# Shaping a minibinder against an anti-anti-sigma factor

The binder covers a largely helical surface of an anti-anti-sigma factor from Thermomonosporaceae, where a hydrophobic patch is bordered by loops and charged side chains. The binder itself has 63 residues and three helices. All structures and outcomes here are computed predictions, not experimental observations.

Target sequence: MEVNPEFDDGILKIVRTFEPEGLRVEGELDAARHSVFAEQLRRLRSGRNVHLDLSRLGFIDLGGLHLLAKHATRLPADAALVLDHLSPDVESVIDMVGWHRLPGLARGRRLAETGGNA

Starting binder, the first running best: SDEDKKELKELRDILIEAIMNGEDDEEAYKILVQIIELLAKIAPSEDQQKILRRMRRRLKGFQ

Co-folded model of the target and the binder:
Amino acid sequence: MEVNPEFDDGILKIVRTFEPEGLRVEGELDAARHSVFAEQLRRLRSGRNVHLDLSRLGFIDLGGLHLLAKHATRLPADAALVLDHLSPDVESVIDMVGWHRLPGLARGRRLAETGGNA
Amino acid sequence: SDEDKKELKELRDILIEAIMNGEDDEEAYKILVQIIELLAKIAPSEDQQKILRRMRRRLKGFQ
Repeated sequence: MEVNPEFDDGILKIVRTFEPEGLRVEGELDAARHSVFAEQLRRLRSGRNVHLDLSRLGFIDLGGLHLLAKHATRLPADAALVLDHLSPDVESVIDMVGWHRLPGLARGRRLAETGGNA
Repeated sequence: SDEDKKELKELRDILIEAIMNGEDDEEAYKILVQIIELLAKIAPSEDQQKILRRMRRRLKGFQ
């Protein structure tokens, strides 16, 4: 694939996606990468749902999850940040902290239902 | 306990409000930490406890 990533430092890779519109996040989203990820989220412009493909995400810390929650609440009232292919571990944390009720944050398809990639 | 579950519900509601109002990330993060600590005390399964312990270790690195 010859798609130019929006960001790639060898640890975290962010690629713009289409159909659905959004980003694919690959690798590790740690404290050193929070600022870059927040910038990439901010640059998404959509009057509708924005999808994050998390199928290749190997690690995200609590601060990274907090960034997702914050961004979701800043979207227009009729838009949501849709988390596709959420790993069971991350999904459990989201459920345990109660963010399944957070306006603007939605879950898409789980990876296990589509063929078993994390 | 019922009291811990009630506190958890209250903290979850407070966190959602804090994130939606959006003015003090540090305050929202402190509430999130409180929720994680309470969940580690009352987590219903071994798998959930392991997940929470991993997340708690990462809290030290957030500063």

Changes are always in the binder, and each variant is made from the running best and compared with it.

## 1. What does M20I/M55I do?

Result: The modelled interface improves, and this variant becomes the running best. In helix 1, Ile20 keeps methionine's contact with target Pro103 but loses Thr73. In helix 3, Ile55 stays against target Leu62 and trades Val93 for Asp61. Stiffer, branched side chains may help, though neither change is tested alone.

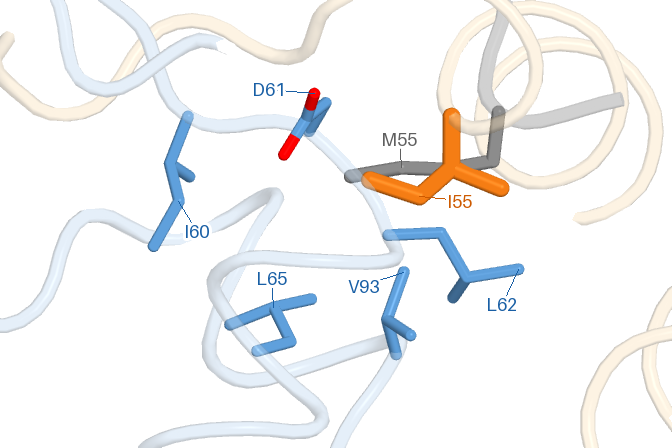
M55I near target Asp61, Leu62 and Val93, with the old side chain gray, the new one orange and target residues blue. Throughout, dashed lines are the polar contacts of just the one model drawn; some don't hold up in repeat predictions, and the text doesn't count them.

## 2. How does L15R/R54K compare?

Result: It falls behind in the prediction and is dropped. Arg15 in helix 1 still touches target Trp99 and adds a hydrogen bond to His66, while Lys54 in helix 3 preserves the salt bridge to target Asp89. Binder Ile19 loses Trp99, however, so the long arginine may disturb nearby packing.

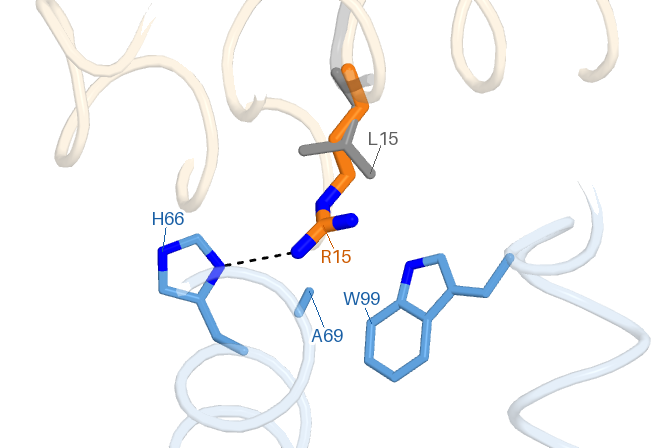
L15R beside target His66, Ala69 and Trp99.

## 3. What follows from I55Q/F62Q?

Result: The pair is predicted to be strongly beneficial and is carried forward. Gln55 retains isoleucine's contacts, reaches target Phe59 and hydrogen-bonds to the backbone of Ile60 and Leu62. Near the binder's end, Gln62 gives up phenylalanine's contacts with target Leu57 and Gly58 and just grazes Ala31. Binder Arg54 shifts from target Asp89 to Phe59. An amide satisfying exposed backbone groups is a plausible, though not isolated, source of the gain.

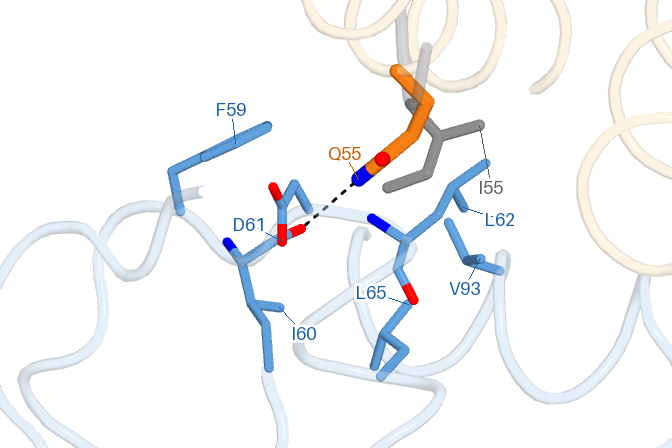
I55Q among target Phe59, Ile60, Asp61 and Leu62.

## 4. What about R12K/L59E?

Result: The modelled interface deteriorates sharply, so both changes are discarded. Lys12 in helix 1 keeps the hydrogen bond to the target's Met96 backbone but loses Gly98. Glu59 in helix 3 gains a hydrogen bond to the target's Leu62 backbone, yet puts an acid beside Asp61, where repulsion is likely. Binder Gln55 also loses some packing.

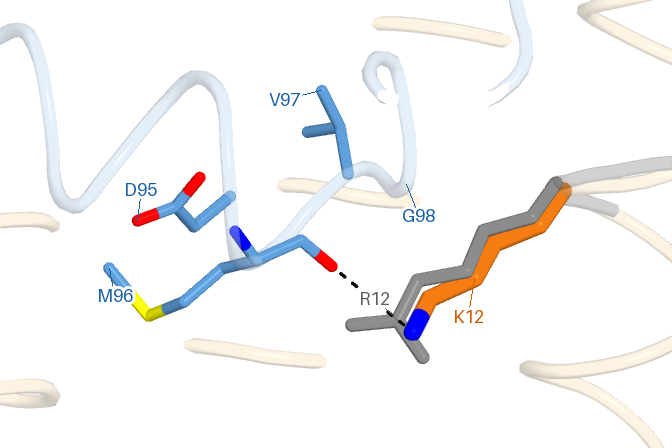
R12K near target Met96, Val97 and Gly98.

## 5. How does D25R/R54L fare?

Result: It is far inferior by the score and is not kept. Asp25 in helix 2 forms a salt bridge with target Lys70; arginine, sharing lysine's charge, only brushes it. Leu54 still meets target Phe59, but binder Gln55 loses that contact and binder Arg58 loses its bridge to target Asp30. Charge pairing probably suffers at both sites.

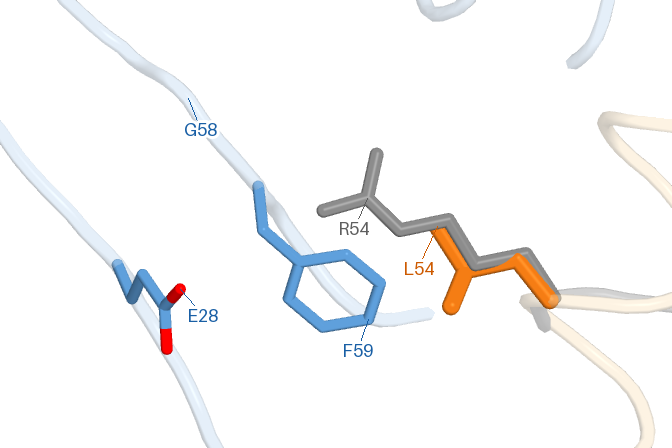
R54L near target Glu28, Gly58 and Phe59.

## 6. What is the effect of V33A/Q55N?

Result: The variant comes out far behind in the prediction and is set aside. In helix 2, Ala33 loses valine's faint contact with target Leu62. Asn55 keeps the hydrogen bond to the target's Leu62 backbone but loses the one to Ile60, along with packing against Phe59 and Asp61. One methylene shorter than glutamine, it seems unable to span this site.

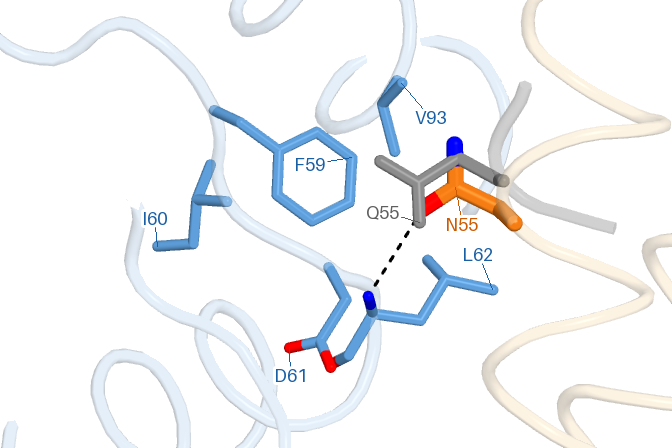
Q55N beside target Phe59, Ile60, Asp61 and Leu62.

## 7. Where does I19F/R54M lead?

Result: The pair is predicted to be deleterious, and the running best stands. Phe19 in helix 1 touches the same target residues as isoleucine: His66, Ala69, Lys70, Thr73, Trp99 and Leu102. Met54, like arginine, rests on target Phe59. These contacts do not explain the decline.

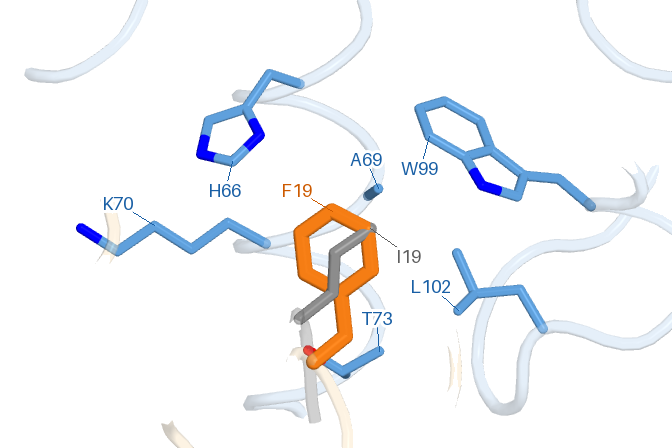
I19F among target His66, Ala69, Lys70, Thr73, Trp99 and Leu102.

## 8. What happens with I16Y/L32V?

Result: The modelled interface deteriorates greatly, and neither change stays. Tyr16 in helix 1 adds target Pro103 to isoleucine's partners, Arg101 and Leu102. Val32 in helix 2 keeps target Leu62 and Trp99 but no longer reaches Val97. The smaller side chain may leave a gap in the hydrophobic patch, or tyrosine may fit poorly.

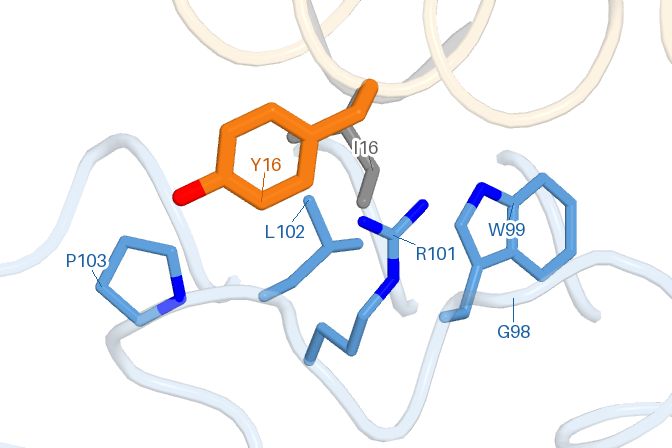
I16Y near target Arg101, Leu102 and Pro103.

## 9. How does L15I/I51R perform?

Result: By the score it is much inferior, so it is dropped. Ile15 scarcely reaches target Trp99, which leucine lies against, and binder Ile19 loses target Leu102. In helix 3, Arg51 adds a salt bridge to its contact with target Asp89 and touches Ser92. Loosened contact around the tryptophan may outweigh that new charge pair.

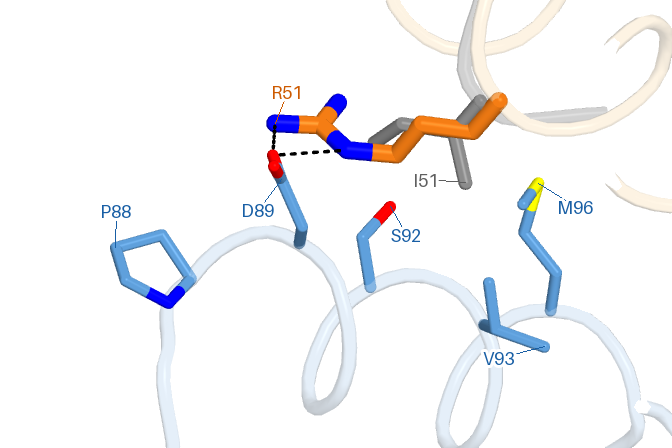
I51R beside target Asp89, Ser92 and Met96.

## 10. What comes of D25E/Q48L?

Result: These changes are predicted to be strongly deleterious and are discarded. Glu25 preserves the bridge to target Lys70, and Leu48 in helix 3 still touches target Met96. Nearby, binder Ile51 and Leu52 lose target Asp89 and Met96 respectively, while binder Asp47 approaches the like-charged Asp89. This suggests a less favorable seating of helix 3.

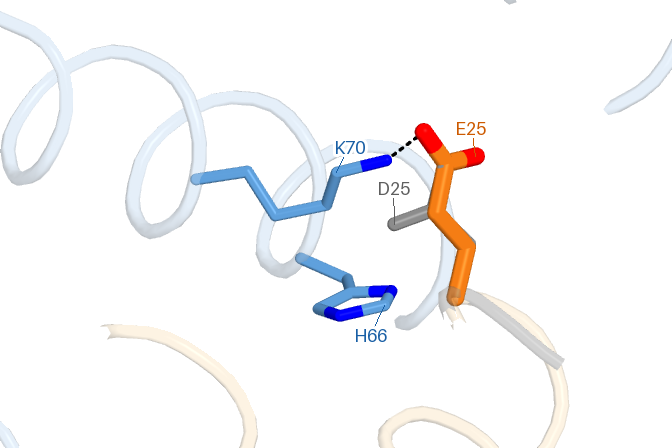
D25E near target His66 and Lys70.

## 11. What does I51L/R58H do?

Result: It trails in the prediction and is not kept. Leu51 stays on target Asp89 and adds Met96. His58 in helix 3 keeps target Phe59 but forfeits arginine's salt bridges to Glu28 and Asp30. Shorter and mostly uncharged, histidine probably suits this acidic loop less well.

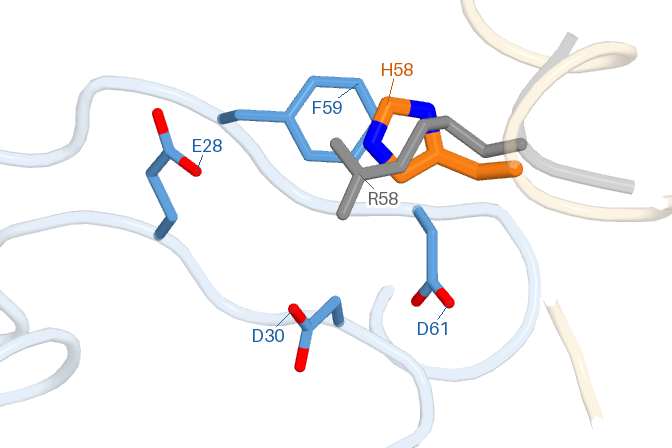
R58H near target Glu28, Asp30 and Phe59.

## 12. How does I20L/I36M compare?

Result: The variant is inferior by the score, leaving the running best unchanged. Leu20 keeps target Pro103 and regains Thr73, which the starting methionine also touches. Met36 in helix 2 meets target Leu62, as isoleucine does. The contacts offer no clear cause.

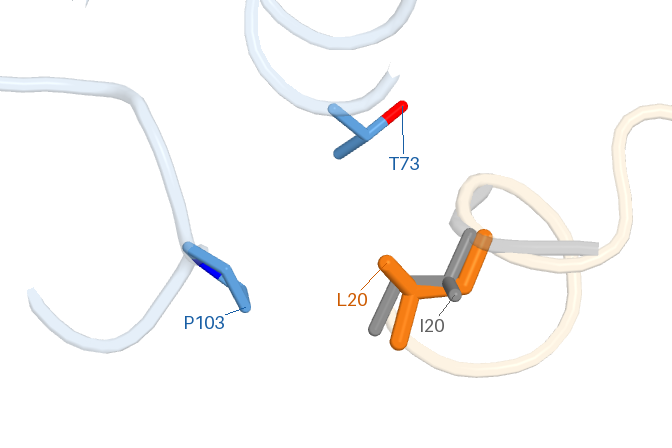
I20L beside target Thr73 and Pro103.

## 13. What about I19S/Y29L?

Result: The modelled interface deteriorates, and the pair is set aside. Ser19 exchanges isoleucine's broad packing for backbone hydrogen bonding with target Thr73 and Arg74. In helix 2, Leu29 only skims target Leu62 and Gly63, where tyrosine sits snugly. Both changes shrink side chains, probably leaving nonpolar surface less well covered.

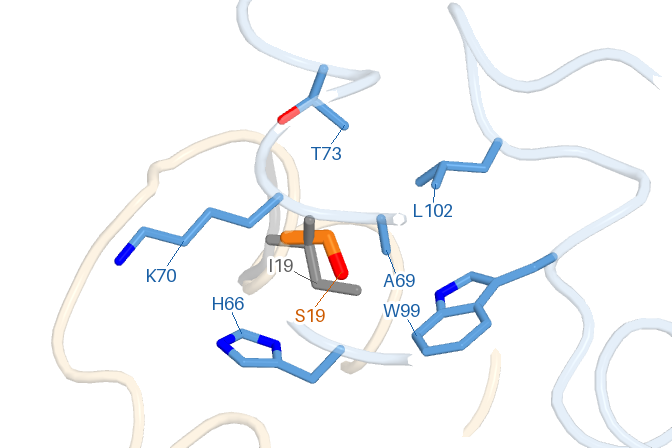
I19S among target Ala69, Thr73, Trp99 and Leu102.

## 14. What follows from L15N/L38V?

Result: This variant comes out ahead in the prediction and becomes the running best. Asn15 replaces leucine's packing against target Trp99 with a hydrogen bond, plausibly to the indole NH. Position 38 in helix 2 has no lasting target contact as either residue. Binder Asp25 and Tyr29 engage target His66 as Ile19 leaves it. The new bonds may explain the gain, though Val38 could contribute indirectly.

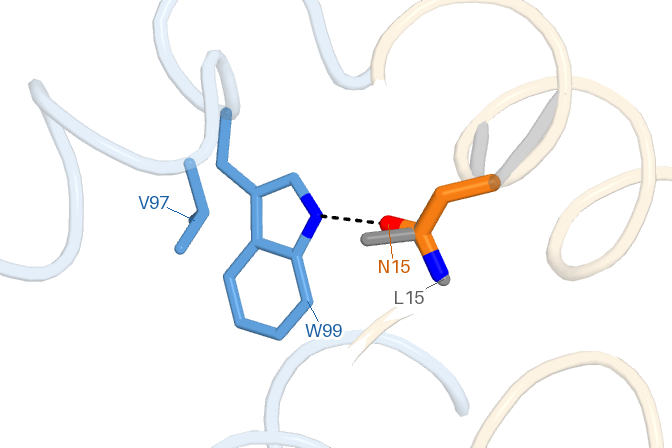
L15N beside target Val97 and Trp99.

## 15. What is the effect of K9E/Q48K?

Result: The pair is predicted to be neutral and is not carried forward. Glu9 in helix 1 comes just within reach of target Arg101, whereas lysine makes no steady contact. Lys48 lies against target Met96 as glutamine does, suggesting that this position tolerates long polar side chains.

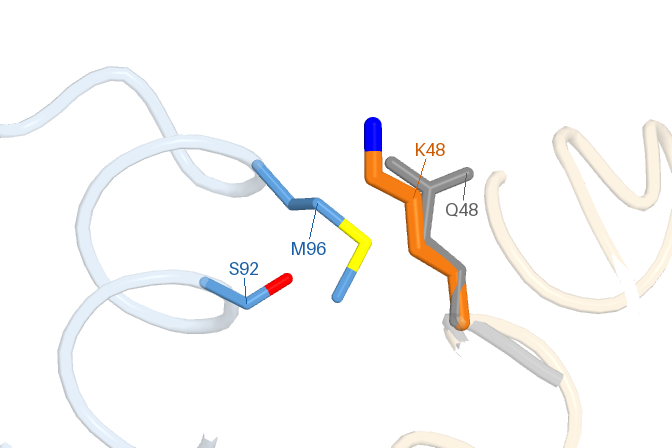
Q48K near target Ser92 and Met96.

## 16. How does D25N/L32M fare?

Result: It is inferior by the score and is dropped. Asn25 hydrogen-bonds to target Lys70 but lacks aspartate's salt bridge and its hydrogen bond to His66. Met32 gains target His66 and, like valine earlier, loses Val97. Either the missing charge or the altered hydrophobic fit could be responsible.

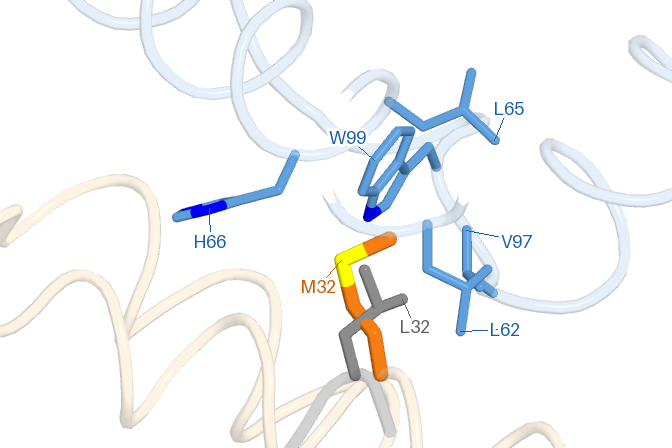
L32M among target Leu62, His66, Val97 and Trp99.

## 17. What happens with N21K/A28V?

Result: The prediction puts it behind, so neither change is kept. Position 21, in helix 1, has no steady target contact before or after. Val28 in helix 2 presses on target His66, which alanine hardly reaches, and binder Asp25 loses its hydrogen bond to that histidine and its packing against Lys70. The added bulk may displace the aspartate.

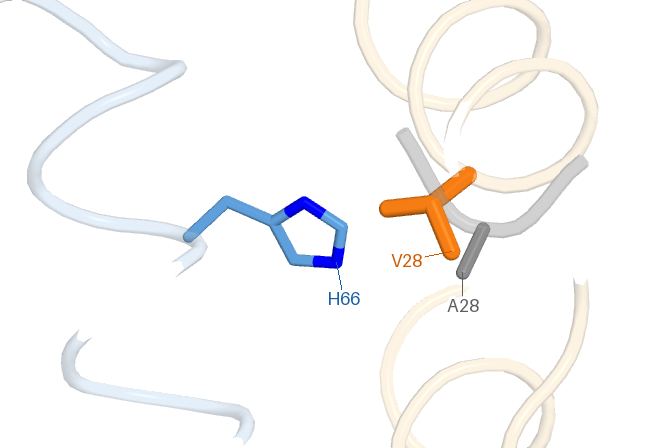
A28V beside target His66.

## What does this target want from a binder?

The overall best is variant 14, which carries L15N/M20I/L38V/M55Q/F62Q. It comes out far ahead of the start in the prediction, with a confidently modelled interface.

Final binder: SDEDKKELKELRDINIEAIINGEDDEEAYKILVQIIEVLAKIAPSEDQQKILRRQRRRLKGQQ

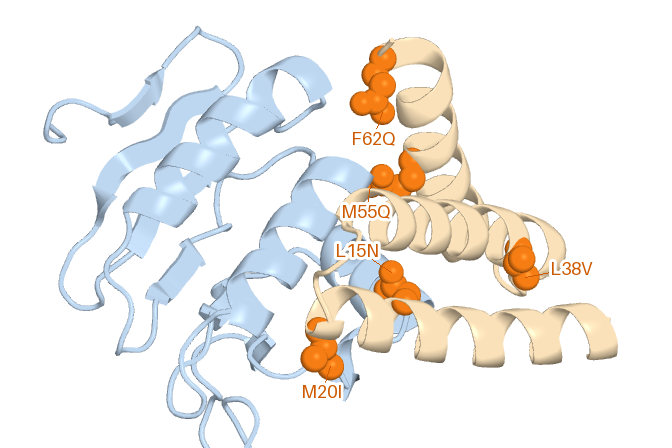
The whole final complex, with the target pale blue, the binder pale orange and side chains that differ from the start as orange spheres.

Because every variant pairs two changes, single-position preferences are inferences. The predictions favor aliphatic cover for the hydrophobic patch: binder Leu32, Ile35, Ile36, Leu39, Leu52 and Leu59 over target Leu62, Met96, Val97 and Trp99, with binder Ile16, Ile19 and Ile20 continuing across target Leu102 and Pro103.

Around that patch, they favor polar side chains of the right reach. Binder Gln55 and Arg12 bond to the target's backbone, Asn15 to target Trp99, Asp25 to target His66 and Lys70, and Arg58 to target Glu28 and Asp30.

The predictions argue against shortening binder position 55 to asparagine, replacing Asp25 or Arg58, placing an acid at 59, resizing Ile19 or Leu32, and adding bulk at 28. An extra hydrogen bond or salt bridge is best avoided if it costs the packing beside it.